Editing a minibinder against an Aureimonas cupin protein

The target is the (S)-ureidoglycine aminohydrolase cupin domain-containing protein from Aureimonas.

Target sequence: MTMPIFNISDDIDLTPAMPAQGREGGSYRRQIWQDSTENGTIIAVWKAESGIYNYPGRDLEETFVVVEGEAIYSQADETPVTIGPGTIVSIAKGVPSRLEILSPFRKLATVIPKP

Starting binder sequence: GPLSRDEIIRRVRSILEEYLRNAPDGSSQIIIVRLREVPSDDANDPRYEAQVNIRKSPNKNFNAKAMLSSIMLLLDVLLDLMDARARARARADV

Folding the sequences together gives this model.
């Protein structure tokens, strides 16, 4: 098995910025590390600048680890928490969430569209 | 107290398995794992602390096995990244 280490700090600023579809915030960049056909799991680095990123609840599960930056994070109407490097968050299918990014932010995410 | 890499993996998996084993099909969980490297006298024996916070959600669209697998994968990646940083620091101190 090839080690999945792309350099997580790679300069993906060279990738085109994506609009934050379905979100209130600005734009983001994404580098896909793995796109598995067995279970549909996608592993990717996600990078964004400061801003508010609202997720209305998607038909997928996501788990991510924060690598760089700080954010205020909440799901549904739960009490927000501060997350930063070394924090792993799991988002269940259909759960709305809010990610208020406070500084240049990177996360490594696994996304499972139809678990 | 501070744990080795293998101990962290076992402890976090055990905590999550206990909670997820008892979750009914379709129940939602909100899981936050915070990992921190703790200073160690031996750069070849890094030590860690983890906090696991689990909140139930009313949303019933949930796959416990997939969620557990994803968390453990990212925990493993995070530990690799922290270990690589610790080794780079040790080389710089020589």
């Amino acid at each position: 098995m090839t080690m999945p280490i792309f350099n997580i700090s790679d300069d993906i600023d060279l990738t085109p910025a994506m609009p934050a579809q379905g979100r209130e915030g600005g734009s983001y960049r994404r580098q896909i590390w793995q796109d598995s056909t067995e279970n549909g799991t996608i592993i990717a680095v996600w990078k964004a600048e400061s801003g508010i990123y609202n997720y209305p609840g998607r038909d997928l599960e996501e788990t991510f680890v924060v690598v760089e930056g700080e954010a205020i994070y909440s799901q549904a109407d739960e009490t927000p928490v501060t997350i930063g490097p070394g924090t792993i968050v799991s988002i269940a299918k259909g759960v709305p969430s809010r990610l208020e990014i406070l500084s240049p932010f990177r996360k490594l995410a696994t996304v499972i569209p139809k678990p | 107290g501070p744990l080795s890499r293998d101990e962290i993996i076992r402890r976090v998996r055990s905590i999550l398995e206990e909670y997820l084993r008892n979750a009914p099909d379709g129940s939602s969980q909100i899981i936050i794992v915070r990992l921190r490297e703790v200073p160690s006298d031996d750069a070849n024996d890094p030590r860690y602390e983890a906090q696991v916070n689990i909140r139930k959600s009313p949303n019933k669209n949930f796959n416990a096995k997939a969620m557990l697998s994803s968390i453990m994968l990212l925990l493993d990646v995070l530990l690799d990244l922290m270990d690589a940083r610790a080794r780079a620091r040790a080389r710089a101190d020589v």

All structures and effects on binding described here are computer predictions, not measurements.

What do L35V and N61D do to the starting binder, the first template? Predicted affinity is about unchanged, so the template stays. The binder's strand residue 35 keeps its backbone hydrogen bond to target G86, which needs no particular side chain. In a binder loop, D61 only grazes target K93, where N61 packed against it.

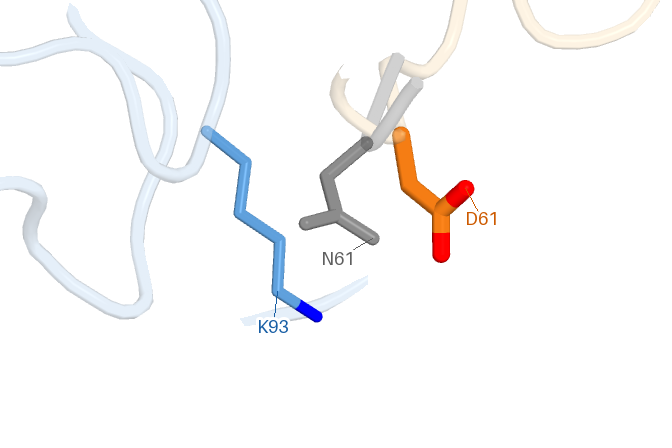
N61D near target K93, with the old side chain gray, the new one orange and target residues blue. The close-ups each come from a single predicted structure, whose polar contacts are dashed; the text follows the consensus of the predictions, so the two can differ.

How do Q29W and S70N fare? They are predicted to be damaging. On the binder's strand, W29 makes only glancing contact with target A92 despite its size. Helix residue N70 keeps the serine's hydrogen bond to target T110 and adds packing on I112, so the contacts do not explain the decline.

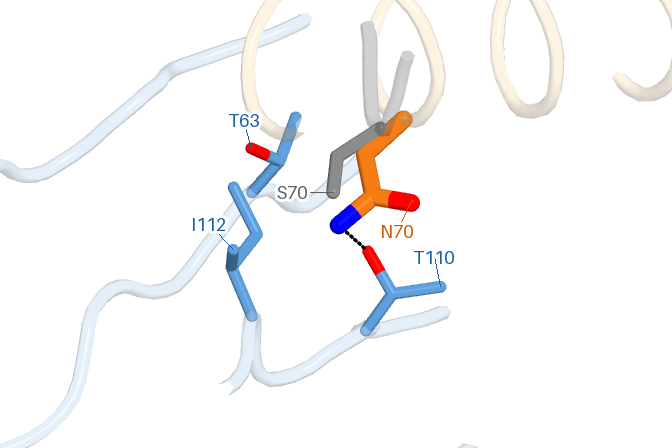
S70N with target T63, T110 and I112.

What happens with R34Y and L73M? Predicted affinity decreases. Strand residue Y34 still lies against target T87 but lacks the arginine's hydrogen bond to the backbone of T82, while helix residue M73 stays peripheral. Binder S70 also loses its bond to target T110, and both polar losses may matter.

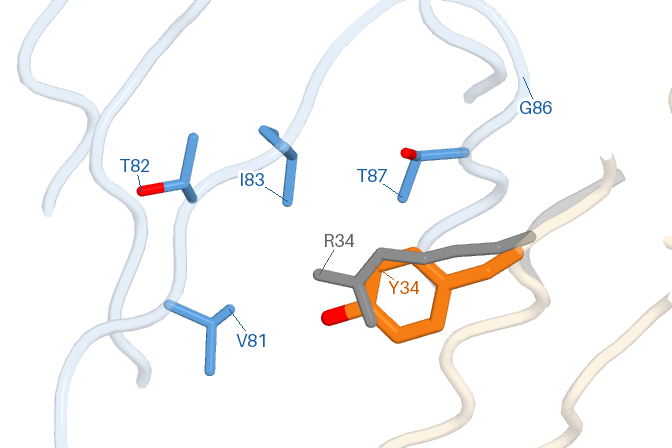
R34Y with target V81, T82, I83, G86 and T87.

And with A66M and S70T, both in the binder's second helix? The pair is predicted to be damaging. M66 gains packing on target I112, but T70 rests against target T110 without the serine's hydrogen bond. Threonine's extra methyl group may keep its hydroxyl from pointing the same way.

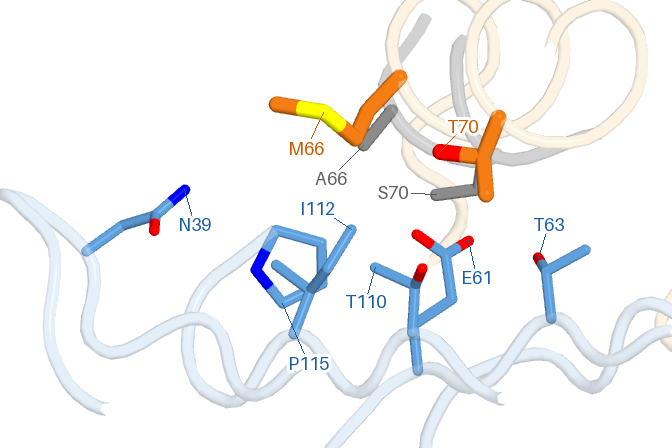
S70T and A66M with target residues including T63, T110 and I112.

What follows from R34F and S70K? Predicted affinity decreases sharply, and the binder cannot be placed reliably on the target. With no contacts to read, any reason is an inference: phenylalanine cannot donate arginine's hydrogen bond, and a long, charged lysine may not fit against target T63 and T110.

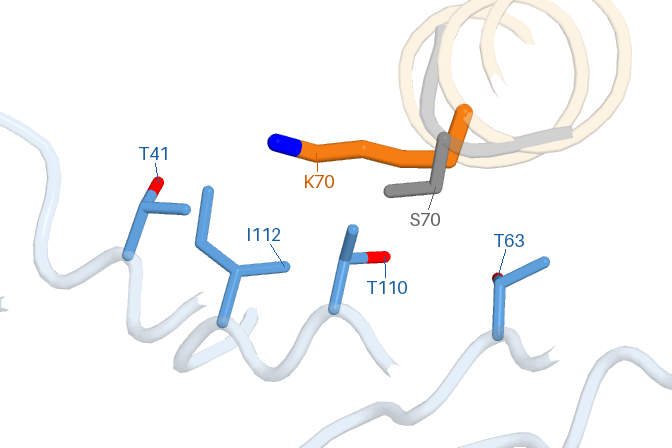
S70K with target T41, T63, T110 and I112.

How does N61D do alongside L74V? This variant lowers predicted affinity. Binder D61 packs against target K93, as the asparagine did. In the helix, L74 spans target T63, F64, V65 and L108, whereas the shorter valine gives up T63 and F64 while picking up I88. It probably fills this largely hydrophobic patch less well.

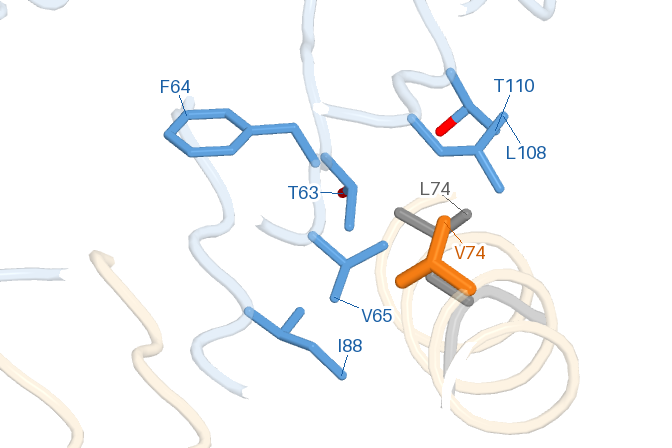
L74V with target T63, F64, V65, I88, L108 and T110.

What comes of combining Q29L with L35V? The combination is predicted to be advantageous and becomes the template. Binder Q29 only skimmed target S90 and A92, but L29 forms a backbone hydrogen bond with A92, and neighboring I30 now meets target V95. V35 keeps its bond to target G86. Longer pairing between the binder's strand and the target's is a plausible cause, though neither edit is tested alone.

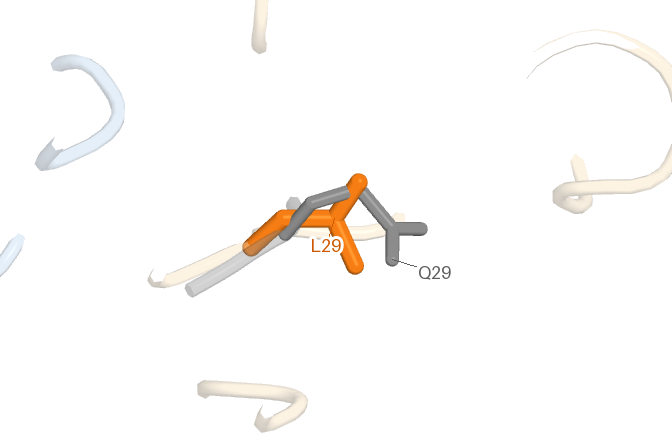
Q29L, with no target residue close enough to be drawn.

What do L29I and K56L do to this template? Predicted affinity decreases. Binder I29 loses the backbone bond to target A92, and I30 leaves target V95, perhaps because branching near the backbone shifts the strand's end. In a loop, L56 lacks even the lysine's faint contact with acidic target E78.

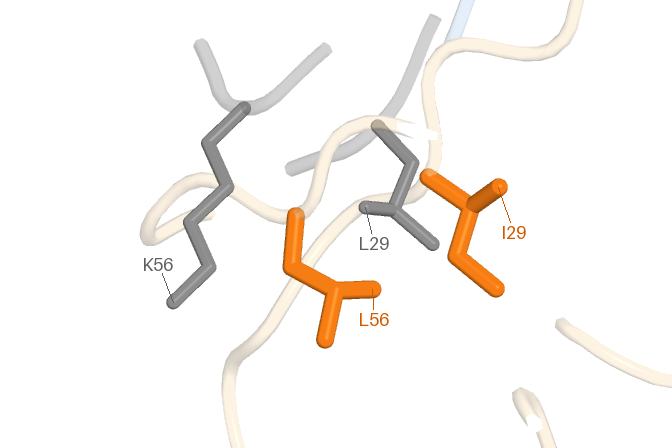
L29I and K56L, with no target residue close enough to be drawn.

How do the helix edits V77R and L81I fare? They are predicted to be damaging. Binder R77 packs more fully on target L108 than valine did, but brings a charge to a hydrophobic side chain. I81 meets target I8, as leucine did. Farther away, the binder's strand loses its contacts with target A92 and V95.

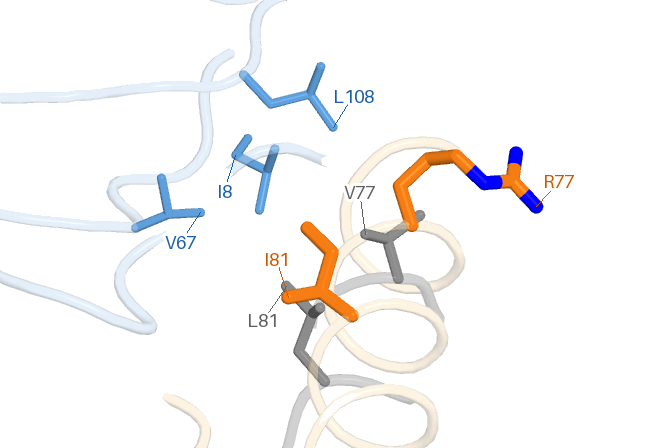
L81I and V77R with target I8, V67 and L108.

What about S28G and N59D, in the binder's loops? Predicted affinity falls. N59 hydrogen-bonded to the backbone of target K93 and lay against G94 and V95, but D59 makes no lasting contact, possibly because aspartate cannot donate that bond. G28 loses serine's light contacts, and binder L29 again parts from target A92.

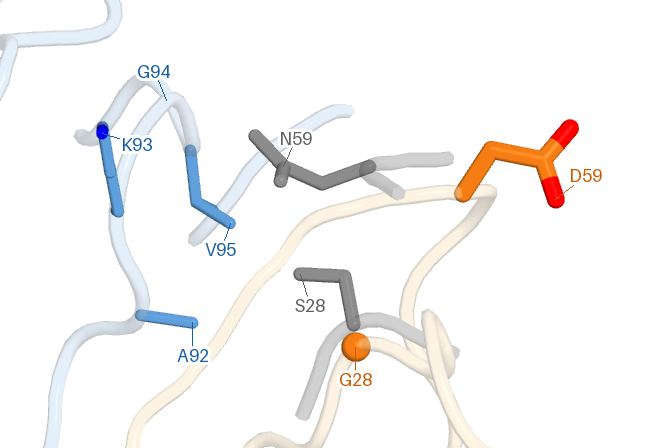
N59D and S28G with target A92, K93, G94 and V95.

What is the effect of I32M and R34E on the binder's strand? They are predicted to be severely damaging. M32 gains packing on target V81, and E34 lies against T87 without the hydrogen bond to T82. A carboxylate is a poor substitute for arginine's hydrogen-bond donors. The strand's contacts with target A92 and V95 also disappear.

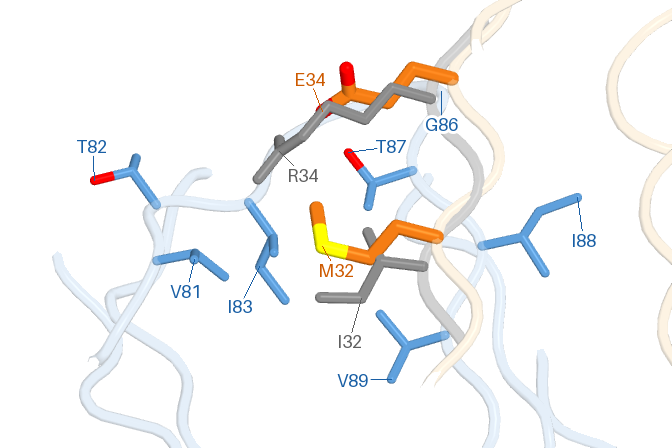
R34E and I32M with target residues including V81, T82 and T87.

Where do I31V and L81F lead? To a decrease in predicted affinity. Strand residue V31 keeps its backbone bond to target S90, and the larger F81 reaches target V67 as well as I8. These local contacts suggest no harm, but the binder loses its bond to target A92 and its packing on V95 and E61.

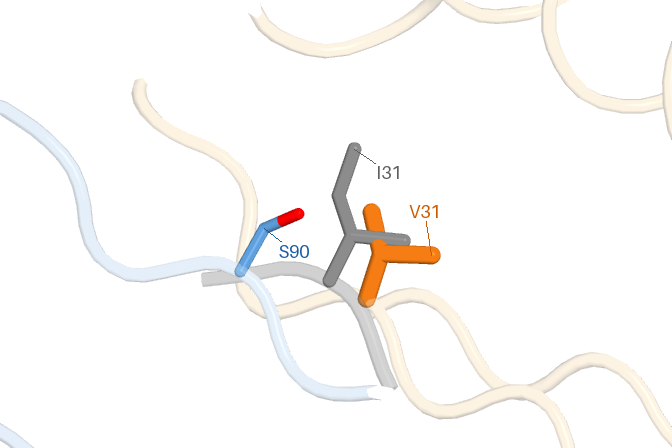
I31V with target S90.

How does the binder respond to V35M and S57A? Predicted affinity decreases steeply. Binder M35 keeps the backbone bond to target G86, while loop residue A57 loses a faint contact with target V95. The strand's contacts with target A92 and V95 go too, but the size of the drop is unexplained.

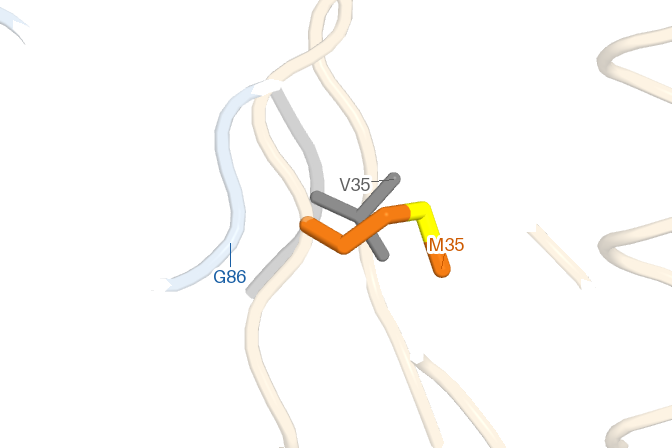
V35M with target G86.

What if K56L comes with I32Y? The variant is predicted to be damaging. Binder I32 brushed target V81, T87, I88 and V89, whereas the bulkier tyrosine only skims I88. L56 again has no lasting target contact, and the binder's strand lets go of target A92 and V95.

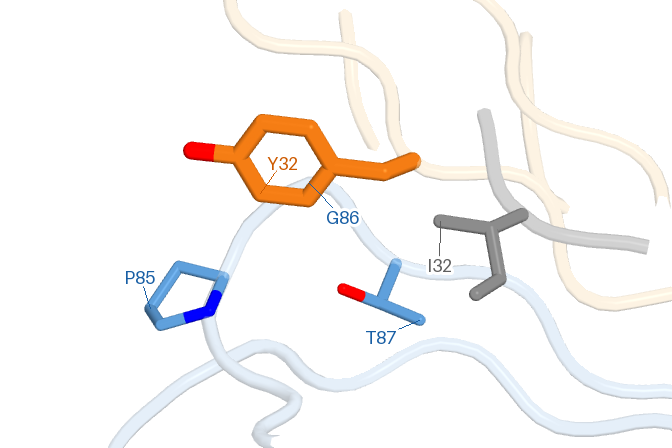
I32Y with target P85, G86 and T87, the old binder laid onto the new pose.

What results from I30V with L81I? Predicted affinity increases, and this variant becomes the template. Binder V30 keeps isoleucine's packing on target Y73 and Q75 and trades V95 for I91, so the smaller side chain may sit more snugly. I81 stays on target I8, and binder V77 settles against target L108. L81I also appeared in a variant that fared worse, and its share here is unknown.

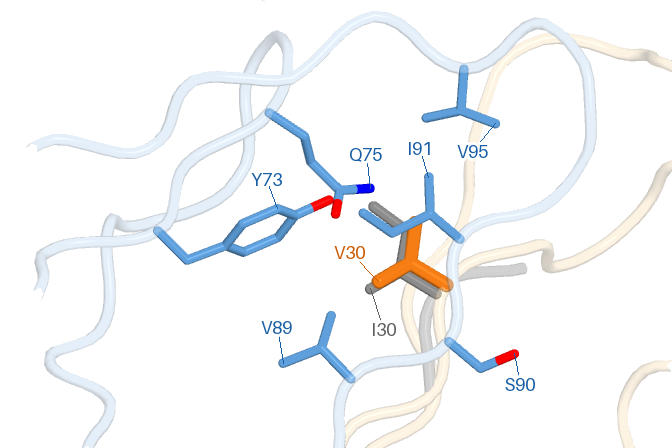
I30V with target Y73, Q75, V89, S90, I91 and V95.

How do R55M and L74Y fare? Together they are predicted to be damaging. On the binder's second strand, M55 adds packing on target Y73 and V81 but loses arginine's hydrogen bond to the backbone of T79. Y74 spreads wider than leucine and hydrogen-bonds to target T110, while binder S70 loses its own bond there and M67 loses its bond to target E61. The tyrosine may displace existing interactions.

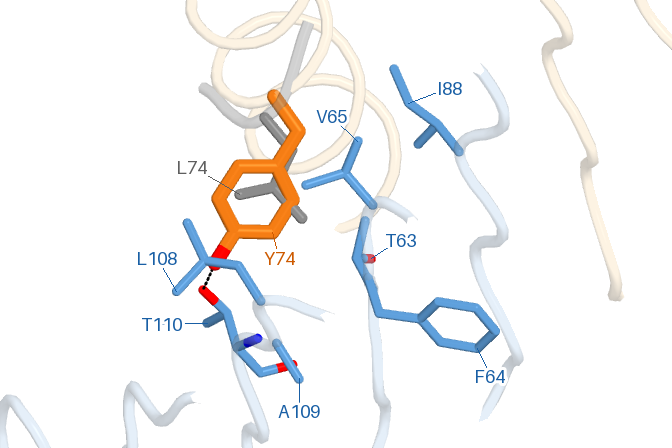
L74Y with target residues including T63, V65, L108 and T110.

The best design overall carries Q29L, I30V, L35V and L81I. It has a confidently modelled interface and is predicted to bind far better than the starting binder.

Final binder sequence: GPLSRDEIIRRVRSILEEYLRNAPDGSSLVIIVRVREVPSDDANDPRYEAQVNIRKSPNKNFNAKAMLSSIMLLLDVLLDIMDARARARARADV

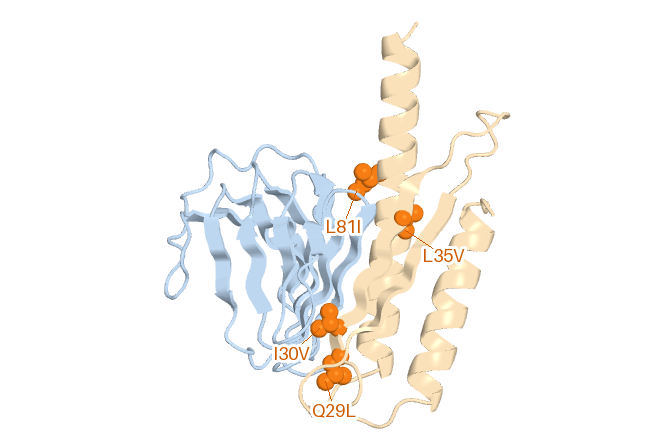
The final complex, with the target pale blue, the binder pale orange and side chains that differ from the start as orange spheres.

What does this target want from a binder? The predictions favor a strand whose residues 29, 31, 33 and 35 pair through their backbones with target A92, S90, I88 and G86. Leucine at 29 and valine at 30 and 35 suit it best among the combinations tried, and many weaker variants lose the A92 bond. Binder R34 and R55 supply long hydrogen-bond donors to the backbone of target T82 and T79.

On the binder's helix, the predictions favor a small serine at 70 bonding to target T110, and leucine at 74 on the patch around target V65 and L108. Hydrophobic binder residues M67, I71, L75, V77, L78 and I81 complete that face.

Since edits came in pairs, individual blame is uncertain. Still, the predictions argue against aromatic or acidic residues at binder position 34, larger residues at 32 or 70, valine or tyrosine at 74, and aspartate at 59. Added contacts alone do not reliably raise predicted affinity.